Design review of a minibinder against a YolD-like family protein from Bacillus cereus

Target sequence: MSDNFIPRGRGMQKFLAFASMPEQFDGIRQLLQEQTKIDKPILDEQQKEEIERVLWQALRAQCEGDLYYFQAGYIHHEIVTIQRIDGQNQKILTTDTFQFKHWFSFDDIVNFHIST

Starting binder: SKYSDEEKVEIFHEIGKIILENVYLALLKNAKKFPDYTEADWKEALKLNVKINYLAVVRKNTSDPKLIRKMLHKFVAYYNKYSDAMVEEIKKAQ

Here is the predicted structure of the unmutated complex.
């Protein structure tokens, strides 16, 4: 695996073929995820209020933040900029470094802090 | 660790260049199979496939958010420099 991530000579087609076979990666990733799944973290009111405060701060500053969210038994990390906070529907709109948009429910957010 | 953070950033930048080239060549080779793809479709296909493969490699090697951020900023700058020209070539092959 590691030898395929570090370039060897000029022929790069084998690297793309390995990197573009998601079924092999998905199978291994799914097996590991099933063995290490956790319950959704429970946040108290003070934790939720602090996360919301930092989300608003990041929205106003238009700076990147580290978003940690729970999905499918795992805590995930994304580097995002906050584009919109929809308090009525309890969700936020983000863009990632590649400029893809993604909505996240407040209920799924475990932590958020401005990137340094 | 065997490599400093700065060395890791440079190593993964070279890996990112390879990933971008390989995804581009794969789309170029298969361009005729998607006759209905617009320029926007090709931009998204290139960007999404590059993102998925690059992040898969990075995340397998580090969970440090500061290091990931440095790697992503450097790679995205490189991607943005070449992506429009790559999309144009894919459309020509379509």
């Amino acid at each position: 695996m590691s030898d395929n991530f570090i370039p060897r000579g000029r022929g790069m087609q084998k690297f793309l073929a390995f990197a573009s076979m998601p079924e092999q990666f998905d199978g291994i990733r799914q097996l590991l995820q099933e063995q290490t799944k956790i319950d959704k973290p429970i946040l108290d009111e003070q934790q939720k209020e602090e996360i919301e405060r930092v989300l608003w701060q990041a929205l106003r500053a238009q700076c990147e933040g580290d978003l940690y969210y729970f999905q499918a038994g795992y805590i995930h990390h994304e580097i995002v900029t906050i584009q919109r906070i929809d308090g009525q529907n309890q969700k936020i709109l983000t863009t990632d470094t590649f400029q893809f948009k993604h909505w996240f429910s407040f209920d799924d957010i475990v932590n958020f802090h401005i990137s340094t | 660790s065997k490599y400093s953070d700065e060395e890791k950033v440079e190593i993964f930048h070279e890996i990112g260049k390879i990933i971008l080239e390989n995804v581009y060549l794969a789309l170029l080779k298969n361009a005729k199979k998607f006759p209905d793809y617009t320029e926007a479709d090709w931009k998204e296909a290139l960007k999404l496939n590059v993102k998925i493969n690059y992040l898969a490699v990075v995340r397998k090697n580090t969970s440090d958010p500061k290091l990931i951020r440095k790697m992503l900023h450097k790679f995205v700058a490189y991607y943005n420099k070449y992506s429009d020209a790559m999309v144009e070539e894919i459309k020509k092959a379509q």

None of these binders has been made or assayed, and all structures and binding outcomes are computed predictions.

1. The binder changes asparagine 22 to leucine and arginine 69 to glutamine. Asn22, in helix 1, has no steady contact, while Arg69, in helix 3, forms a salt bridge with the target's Glu64 and packs against its Ile79 and Ser115. The mutant scores below the starting design, which remains the incumbent. In a shifted pose, Leu22 stays uninvolved, and Gln69 keeps Ile79 but loses Ser115 and offers Glu64 only a neutral hydrogen bond. The lost charge pairing may contribute.

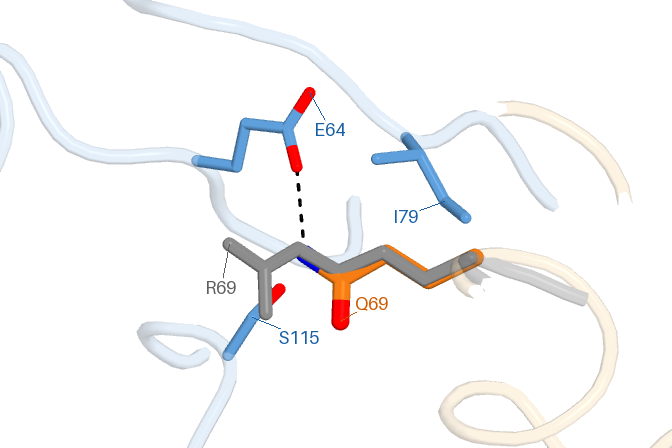
Arginine 69 to glutamine, with the old side chain gray, the new one orange and the target's Glu64, Ile79 and Ser115 blue. Here and below, any dashes link polar atoms that lie close in one sampled model; the discussion ignores those that don't recur across predictions.

2. This mutant pairs leucine 25 to lysine with valine 76 to alanine. The binder's Leu25, in helix 1, has no stable contact, whereas Val76, in helix 3, rests on the target's Thr97 and Phe98. The modelled interface deteriorates sharply, and no reliable pose emerges. Alanine may be too small to cover that loop, though a charge replacing Leu25 could also disturb the binder's fold.

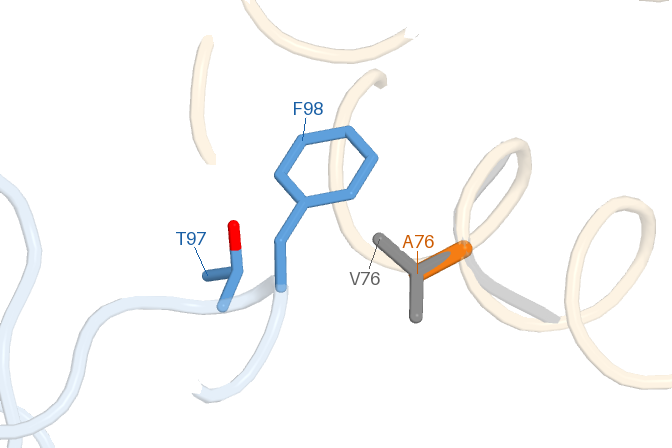
Valine 76 to alanine, with the target's Thr97 and Phe98.

3. Helix 2 of the binder takes lysine 51 to threonine and asparagine 61 to glycine. Lys51 pairs with the target's Asp96 and lies against its Phe98 and Phe100, while Asn61 has no regular partner. Predicted affinity is much lower, and the binder cannot be placed with confidence. Threonine lacks both the charge for the aspartate and the long hydrocarbon stem for the rings. Glycine may also loosen the helix.

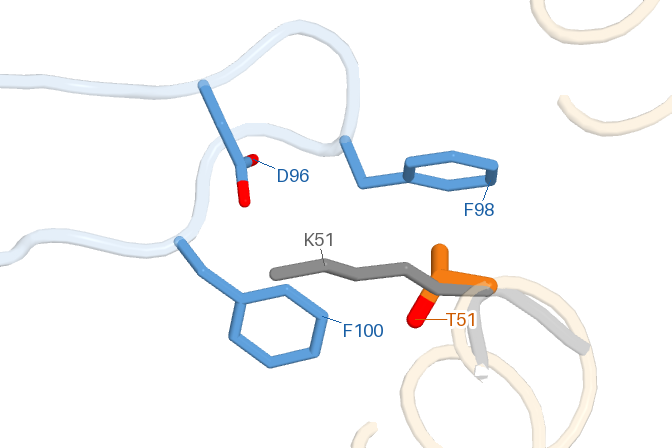
Lysine 51 to threonine, with the target's Asp96, Phe98 and Phe100.

4. The substitutions are lysine 51 to glutamine and lysine 60 to glutamate, both in binder helix 2. Lys51 holds the target's Asp96, Phe98 and Phe100, and Lys60 touches its Met1. This mutant scores far below the incumbent. As the pose moves, Gln51 keeps both rings, adds the target's Phe5 and hydrogen-bonds to Asp96, while Glu60 makes no lasting contact. Packing at 51 survives, so the missing salt bridge or the charge reversal at 60 is the likelier cost.

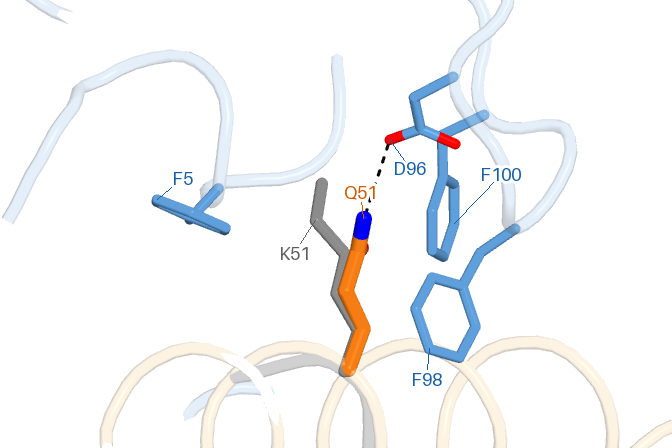
Lysine 51 to glutamine, with the target's Phe5, Asp96, Phe98 and Phe100.

5. Here the binder carries asparagine 22 to tyrosine and lysine 51 to leucine. Asn22 has no steady partner, and Lys51 spans the target's Asp96 and the neighbouring phenylalanines. The modelled interface deteriorates severely, leaving no trustworthy pose. Leucine could suit the rings but cannot pair with the aspartate, which is a plausible cause. The effect of Tyr22 cannot be separated.

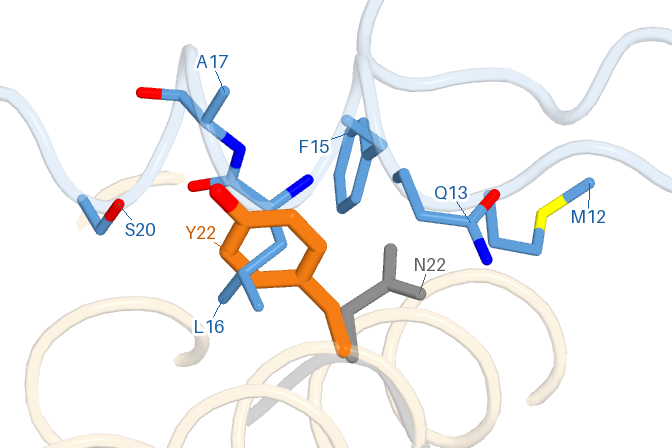
Asparagine 22 to tyrosine, with the target's Met12, Gln13, Phe15, Leu16, Ala17 and Ser20.

6. Binder helix 3 receives histidine 73 to lysine and valine 76 to tryptophan. His73 touches and hydrogen-bonds to the target's Glu64, and Val76 sits on its Thr97 and Phe98. Predicted affinity is far lower. Lys73 forms a salt bridge with Glu64, and Trp76 extends its packing to the target's Gln99. The pose shifts, bringing binder Leu55 onto Phe98 and binder Arg69 into a salt bridge with the target's Asp66. These gains do not explain the drop, but the bulky indole may prevent the helix from seating well.

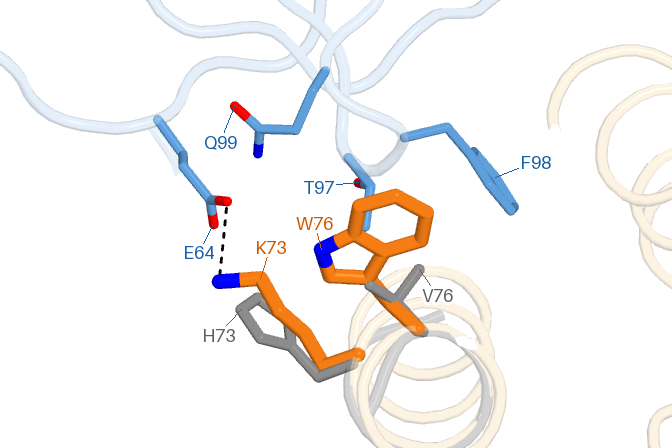
Histidine 73 to lysine and valine 76 to tryptophan, with the target's Glu64, Thr97, Phe98 and Gln99.

7. This mutant combines asparagine 53 to glutamate with leucine 72 to phenylalanine. The binder's Asn53, in helix 2, has no consistent contact, while Leu72, in helix 3, packs against the target's Thr97 and Phe98. It scores well below the incumbent, by a large margin. Glu53 finds no partner, and Phe72 only grazes the target's Ile79 and Thr97. In the altered pose, binder Ile68 leaves Ile79 and binder His73 stops packing on the target's Glu64, suggesting that the rigid ring displaces helix 3.

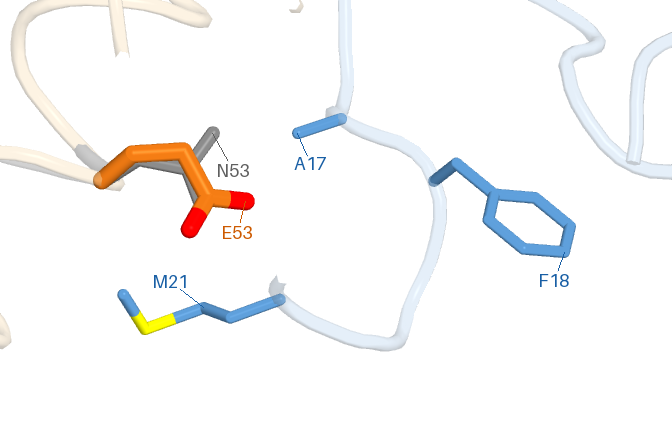
Asparagine 53 to glutamate, with the target's Ala17, Phe18 and Met21.

8. The binder changes isoleucine 19 to leucine and arginine 69 to lysine. Ile19, in helix 1, has no steady contact, and Arg69 engages the target's Glu64, Ile79 and Ser115. The modelled interface deteriorates. Leu19 stays uninvolved and Lys69 retains those partners, salt bridge included, but the pose shifts and binder His73 loses its packing against Glu64. Charge alone may not replace arginine's reach and broad guanidinium group, although Leu19 could also matter.

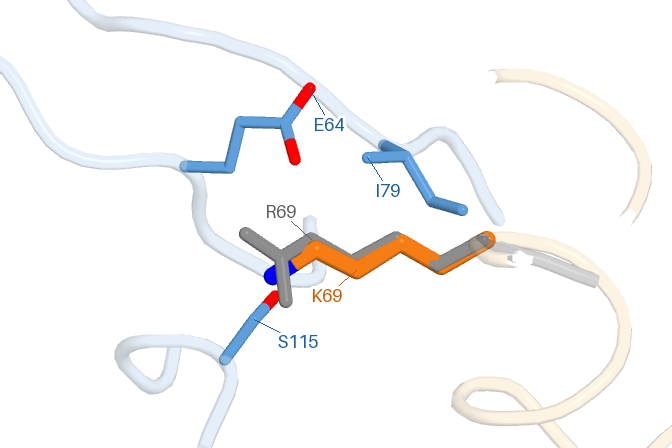
Arginine 69 to lysine, with the target's Glu64, Ile79 and Ser115.

9. Glutamate 44 to aspartate, in binder helix 2, accompanies arginine 69 to tyrosine. Glu44 lies against the target's Phe100, and Arg69 bridges to its Glu64 beside Ile79 and Ser115. Predicted affinity is much lower. The binder moves, and Asp44 meets the target's Met12 and Phe15 instead. Tyr69 hydrogen-bonds to Glu64 and touches Ile79, but the salt bridge is gone, as is binder Ile68's contact with Ile79. Weaker anchoring at both ends of the site is a likely explanation.

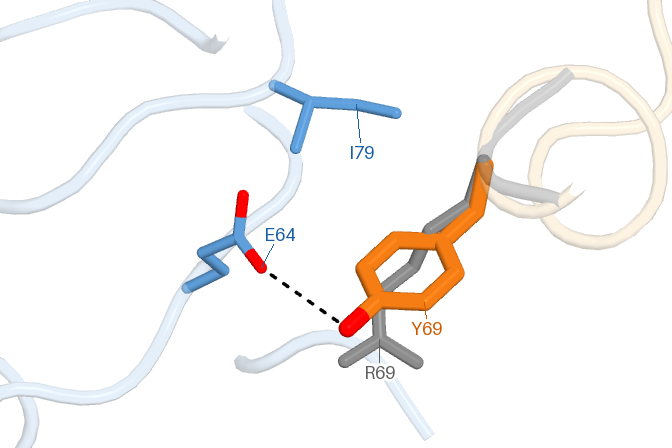
Arginine 69 to tyrosine, with the target's Glu64 and Ile79.

10. Binder helix 2 takes lysine 51 to arginine and arginine 59 to leucine. Lys51 contacts the target's Asp96, Phe98 and Phe100, while Arg59 hydrogen-bonds to the backbone of its His77 and pairs with its Glu78. The mutant scores far below the incumbent and has no dependable pose. Position 51 keeps its charge, so either arginine fits poorly there or the loss comes from Leu59, whose side chain cannot hydrogen-bond to the target strand.

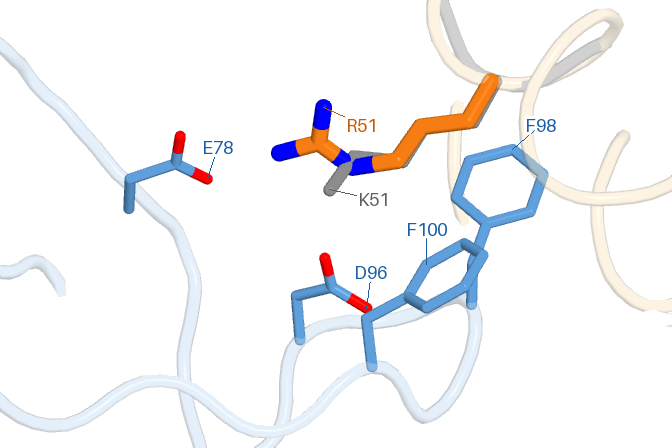
Lysine 51 to arginine, with the target's Glu78, Asp96, Phe98 and Phe100.

11. The substitutions are lysine 51 to leucine and arginine 69 to asparagine. These binder residues form salt bridges with the target's Asp96 and Glu64, respectively. The modelled interface deteriorates greatly, and the binder's placement is unresolved. Both replacements are shorter and neutral, so the binder probably loses its hold on both acidic residues at once.

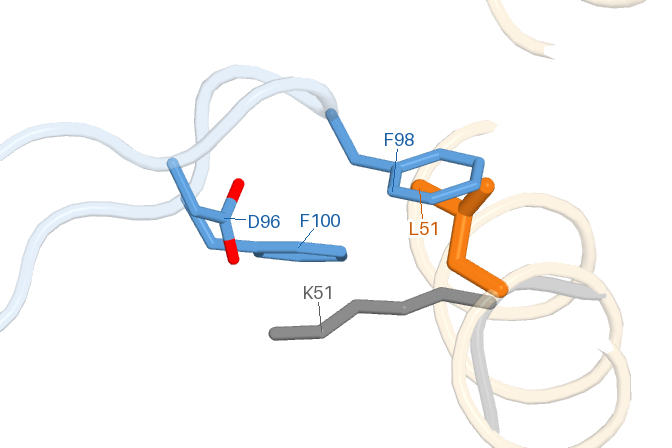
Lysine 51 to leucine, with the target's Asp96, Phe98 and Phe100.

12. This mutant pairs asparagine 22 to glutamate with arginine 59 to tyrosine. The binder's Asn22 has no steady contact, and Arg59 engages the target's His77 backbone and Glu78. Predicted affinity is higher, and the mutant becomes the incumbent with both substitutions. Tyr59 gives up the salt bridge but keeps the backbone hydrogen bond, adds another to His77 and packs against it. Glu22 just brushes the target's Gln24, and the shifted pose takes binder Leu72 off the target's Phe98. Tyrosine's ring and hydroxyl plausibly suit the histidine, though neither substitution is tested alone.

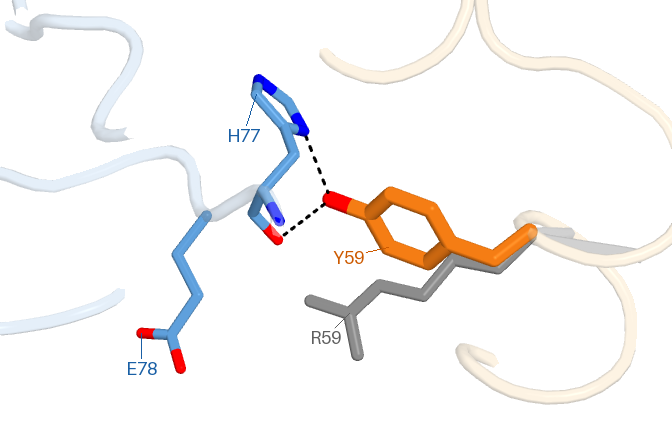
Arginine 59 to tyrosine, with the target's His77 and Glu78.

13. Binder helix 2 receives lysine 47 to tyrosine and leucine 48 to arginine. Lys47 hydrogen-bonds to the target's Phe98 backbone and packs against Phe98 and Phe100, while Leu48 touches the target's Met12 and Phe100. The mutant scores far below the new incumbent. Tyr47 keeps the rings but hydrogen-bonds to the target's Asp96 instead, and Arg48 has no stable partner. Although the moved binder gains contacts elsewhere, its Glu44 and Lys51 also leave Phe100. Uncovering that hydrophobic ring is probably costly.

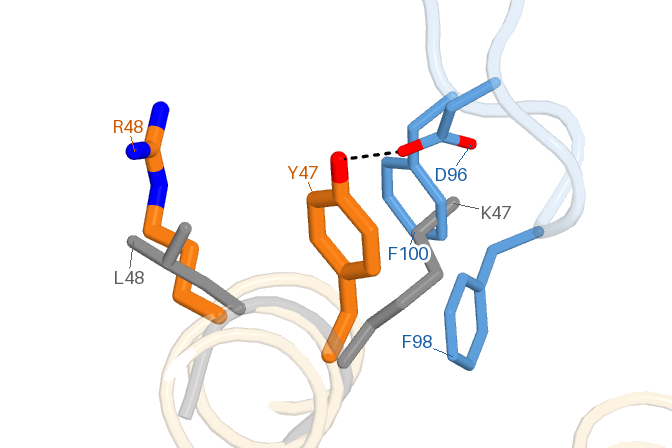
Lysine 47 to tyrosine and leucine 48 to arginine, with the target's Asp96, Phe98 and Phe100.

14. The binder changes phenylalanine 34 to methionine, in a loop, and leucine 72 to methionine. Phe34 rests on the target's Phe18, and Leu72 on its Thr97. The modelled interface deteriorates. Met34 keeps Phe18, Met72 keeps Thr97, and both Met72 and binder Tyr79 reach the target's Phe98. The contacts do not account for the decline, although methionine's flexibility may carry a cost.

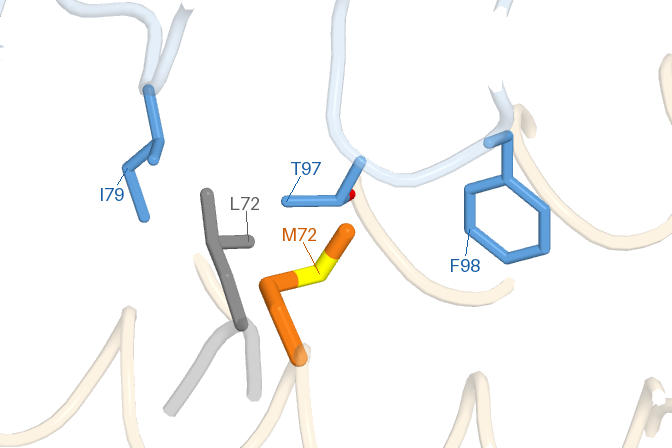
Leucine 72 to methionine, with the target's Ile79, Thr97 and Phe98.

15. Isoleucine 19 to tyrosine comes with tyrosine 59 to valine. The binder's Ile19 lightly touches the target's Phe25, and Tyr59 packs and hydrogen-bonds at its His77. Predicted affinity is far lower, with no convincing pose. Valine, like the leucine tried here, lacks the reach and polar tip to bond to that strand. This is a likely cause, though the bulkier Tyr19 may share responsibility.

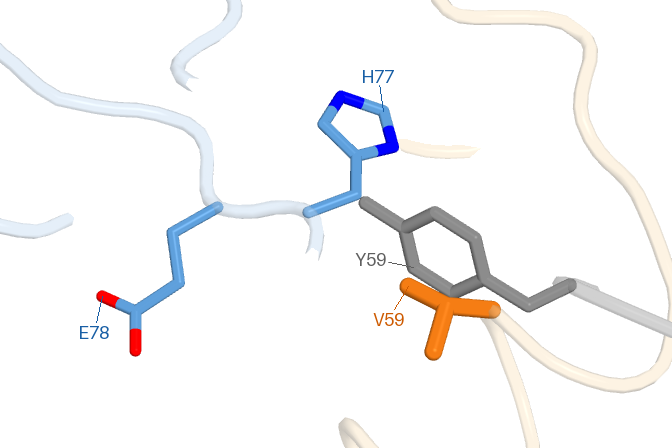
Tyrosine 59 to valine, with the target's His77 and Glu78.

16. This mutant combines glutamate 22 to phenylalanine with lysine 51 to leucine. The binder's Glu22 skims the target's Gln24, and Lys51 still holds its Asp96, Phe98 and Phe100. It scores far below the incumbent and cannot be positioned reliably. Leu51 has now given this result alongside different partner substitutions, which strengthens the inference that hydrophobicity alone is insufficient here.

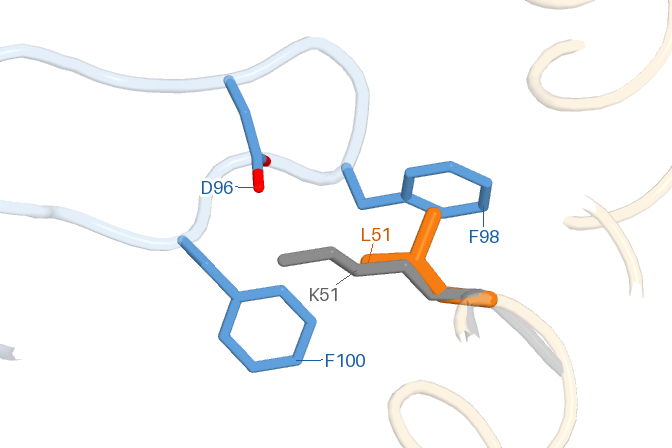
Lysine 51 to leucine, with the target's Asp96, Phe98 and Phe100.

17. The binder takes asparagine 53 to glutamate and tyrosine 79 to leucine. In the incumbent, Asn53 hydrogen-bonds to the target's Ala19 backbone, while Tyr79, in helix 3, has no steady contact. The modelled interface improves, and both substitutions are kept. Glu53 has no partner, but Leu79 settles on the target's Phe98, while binder Lys47 stops packing against that ring as the pose shifts. A compact aliphatic side chain may fit Phe98 better. Glu53 also appeared in mutant 7, on a different background, so its own contribution is unclear.

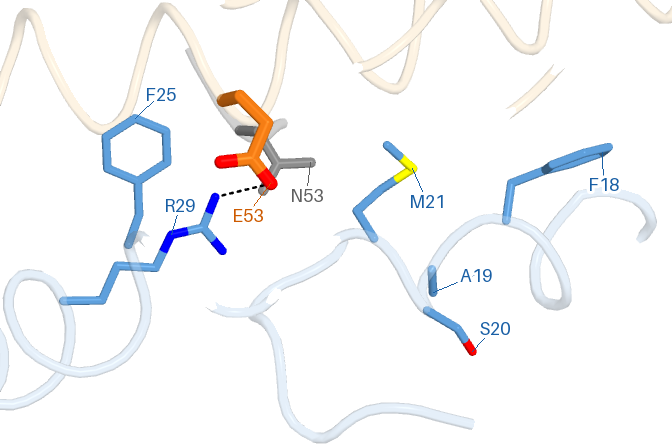
Asparagine 53 to glutamate, with the target's Phe18, Ala19, Ser20, Met21, Phe25 and Arg29.

The best design is mutant 17, which carries Glu22, Glu53, Tyr59 and Leu79. It scores far above the starting binder, and its interface is predicted with confidence.

Final binder: SKYSDEEKVEIFHEIGKIILEEVYLALLKNAKKFPDYTEADWKEALKLNVKIEYLAVVYKNTSDPKLIRKMLHKFVAYLNKYSDAMVEEIKKAQ

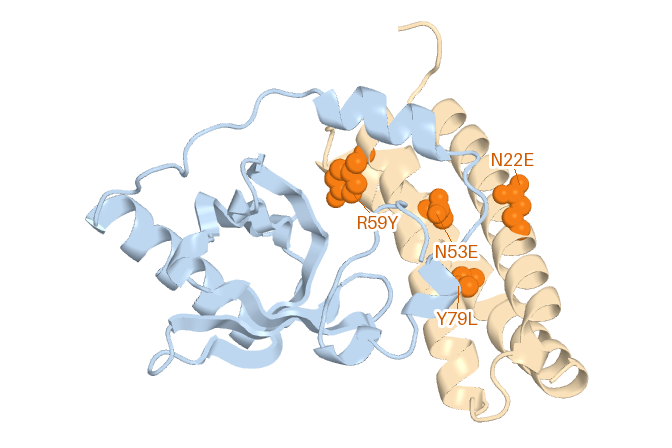
The final complex, with the target pale blue, the binder pale orange and the side chains that differ from the start as orange spheres.

Because every mutant carries paired substitutions, preferences at single positions are inferences. The predictions favor close hydrophobic cover of the target's Thr97, Phe98 and Phe100. Binder Leu55, Phe75, Val76 and Leu79 gather around Phe98, Leu72 and Val76 cover Thr97, and Leu48 joins the stems of Glu44, Lys47 and Lys51 on Phe100. Lys47 also hydrogen-bonds to the Phe98 backbone.

Around that patch, the predictions favor binder Lys51 against the target's Asp96, and binder Arg69 and His73 against its Glu64, with Arg69 and Ile68 covering the target's Ile79. Binder position 59 appears to need a long side chain that can hydrogen-bond to the target's His77 backbone, and tyrosine features in the best design.

The changes to avoid, on these predictions, are replacing the binder's Lys51 or Arg69, even conservatively, putting a purely aliphatic residue at 59 or a charge at 48, and departing from medium-sized aliphatic side chains at 72 and 76. Added contacts do not by themselves raise predicted affinity, so any gain should preserve the packing on the target's Phe98 and Phe100 and the salt bridges to its Asp96 and Glu64.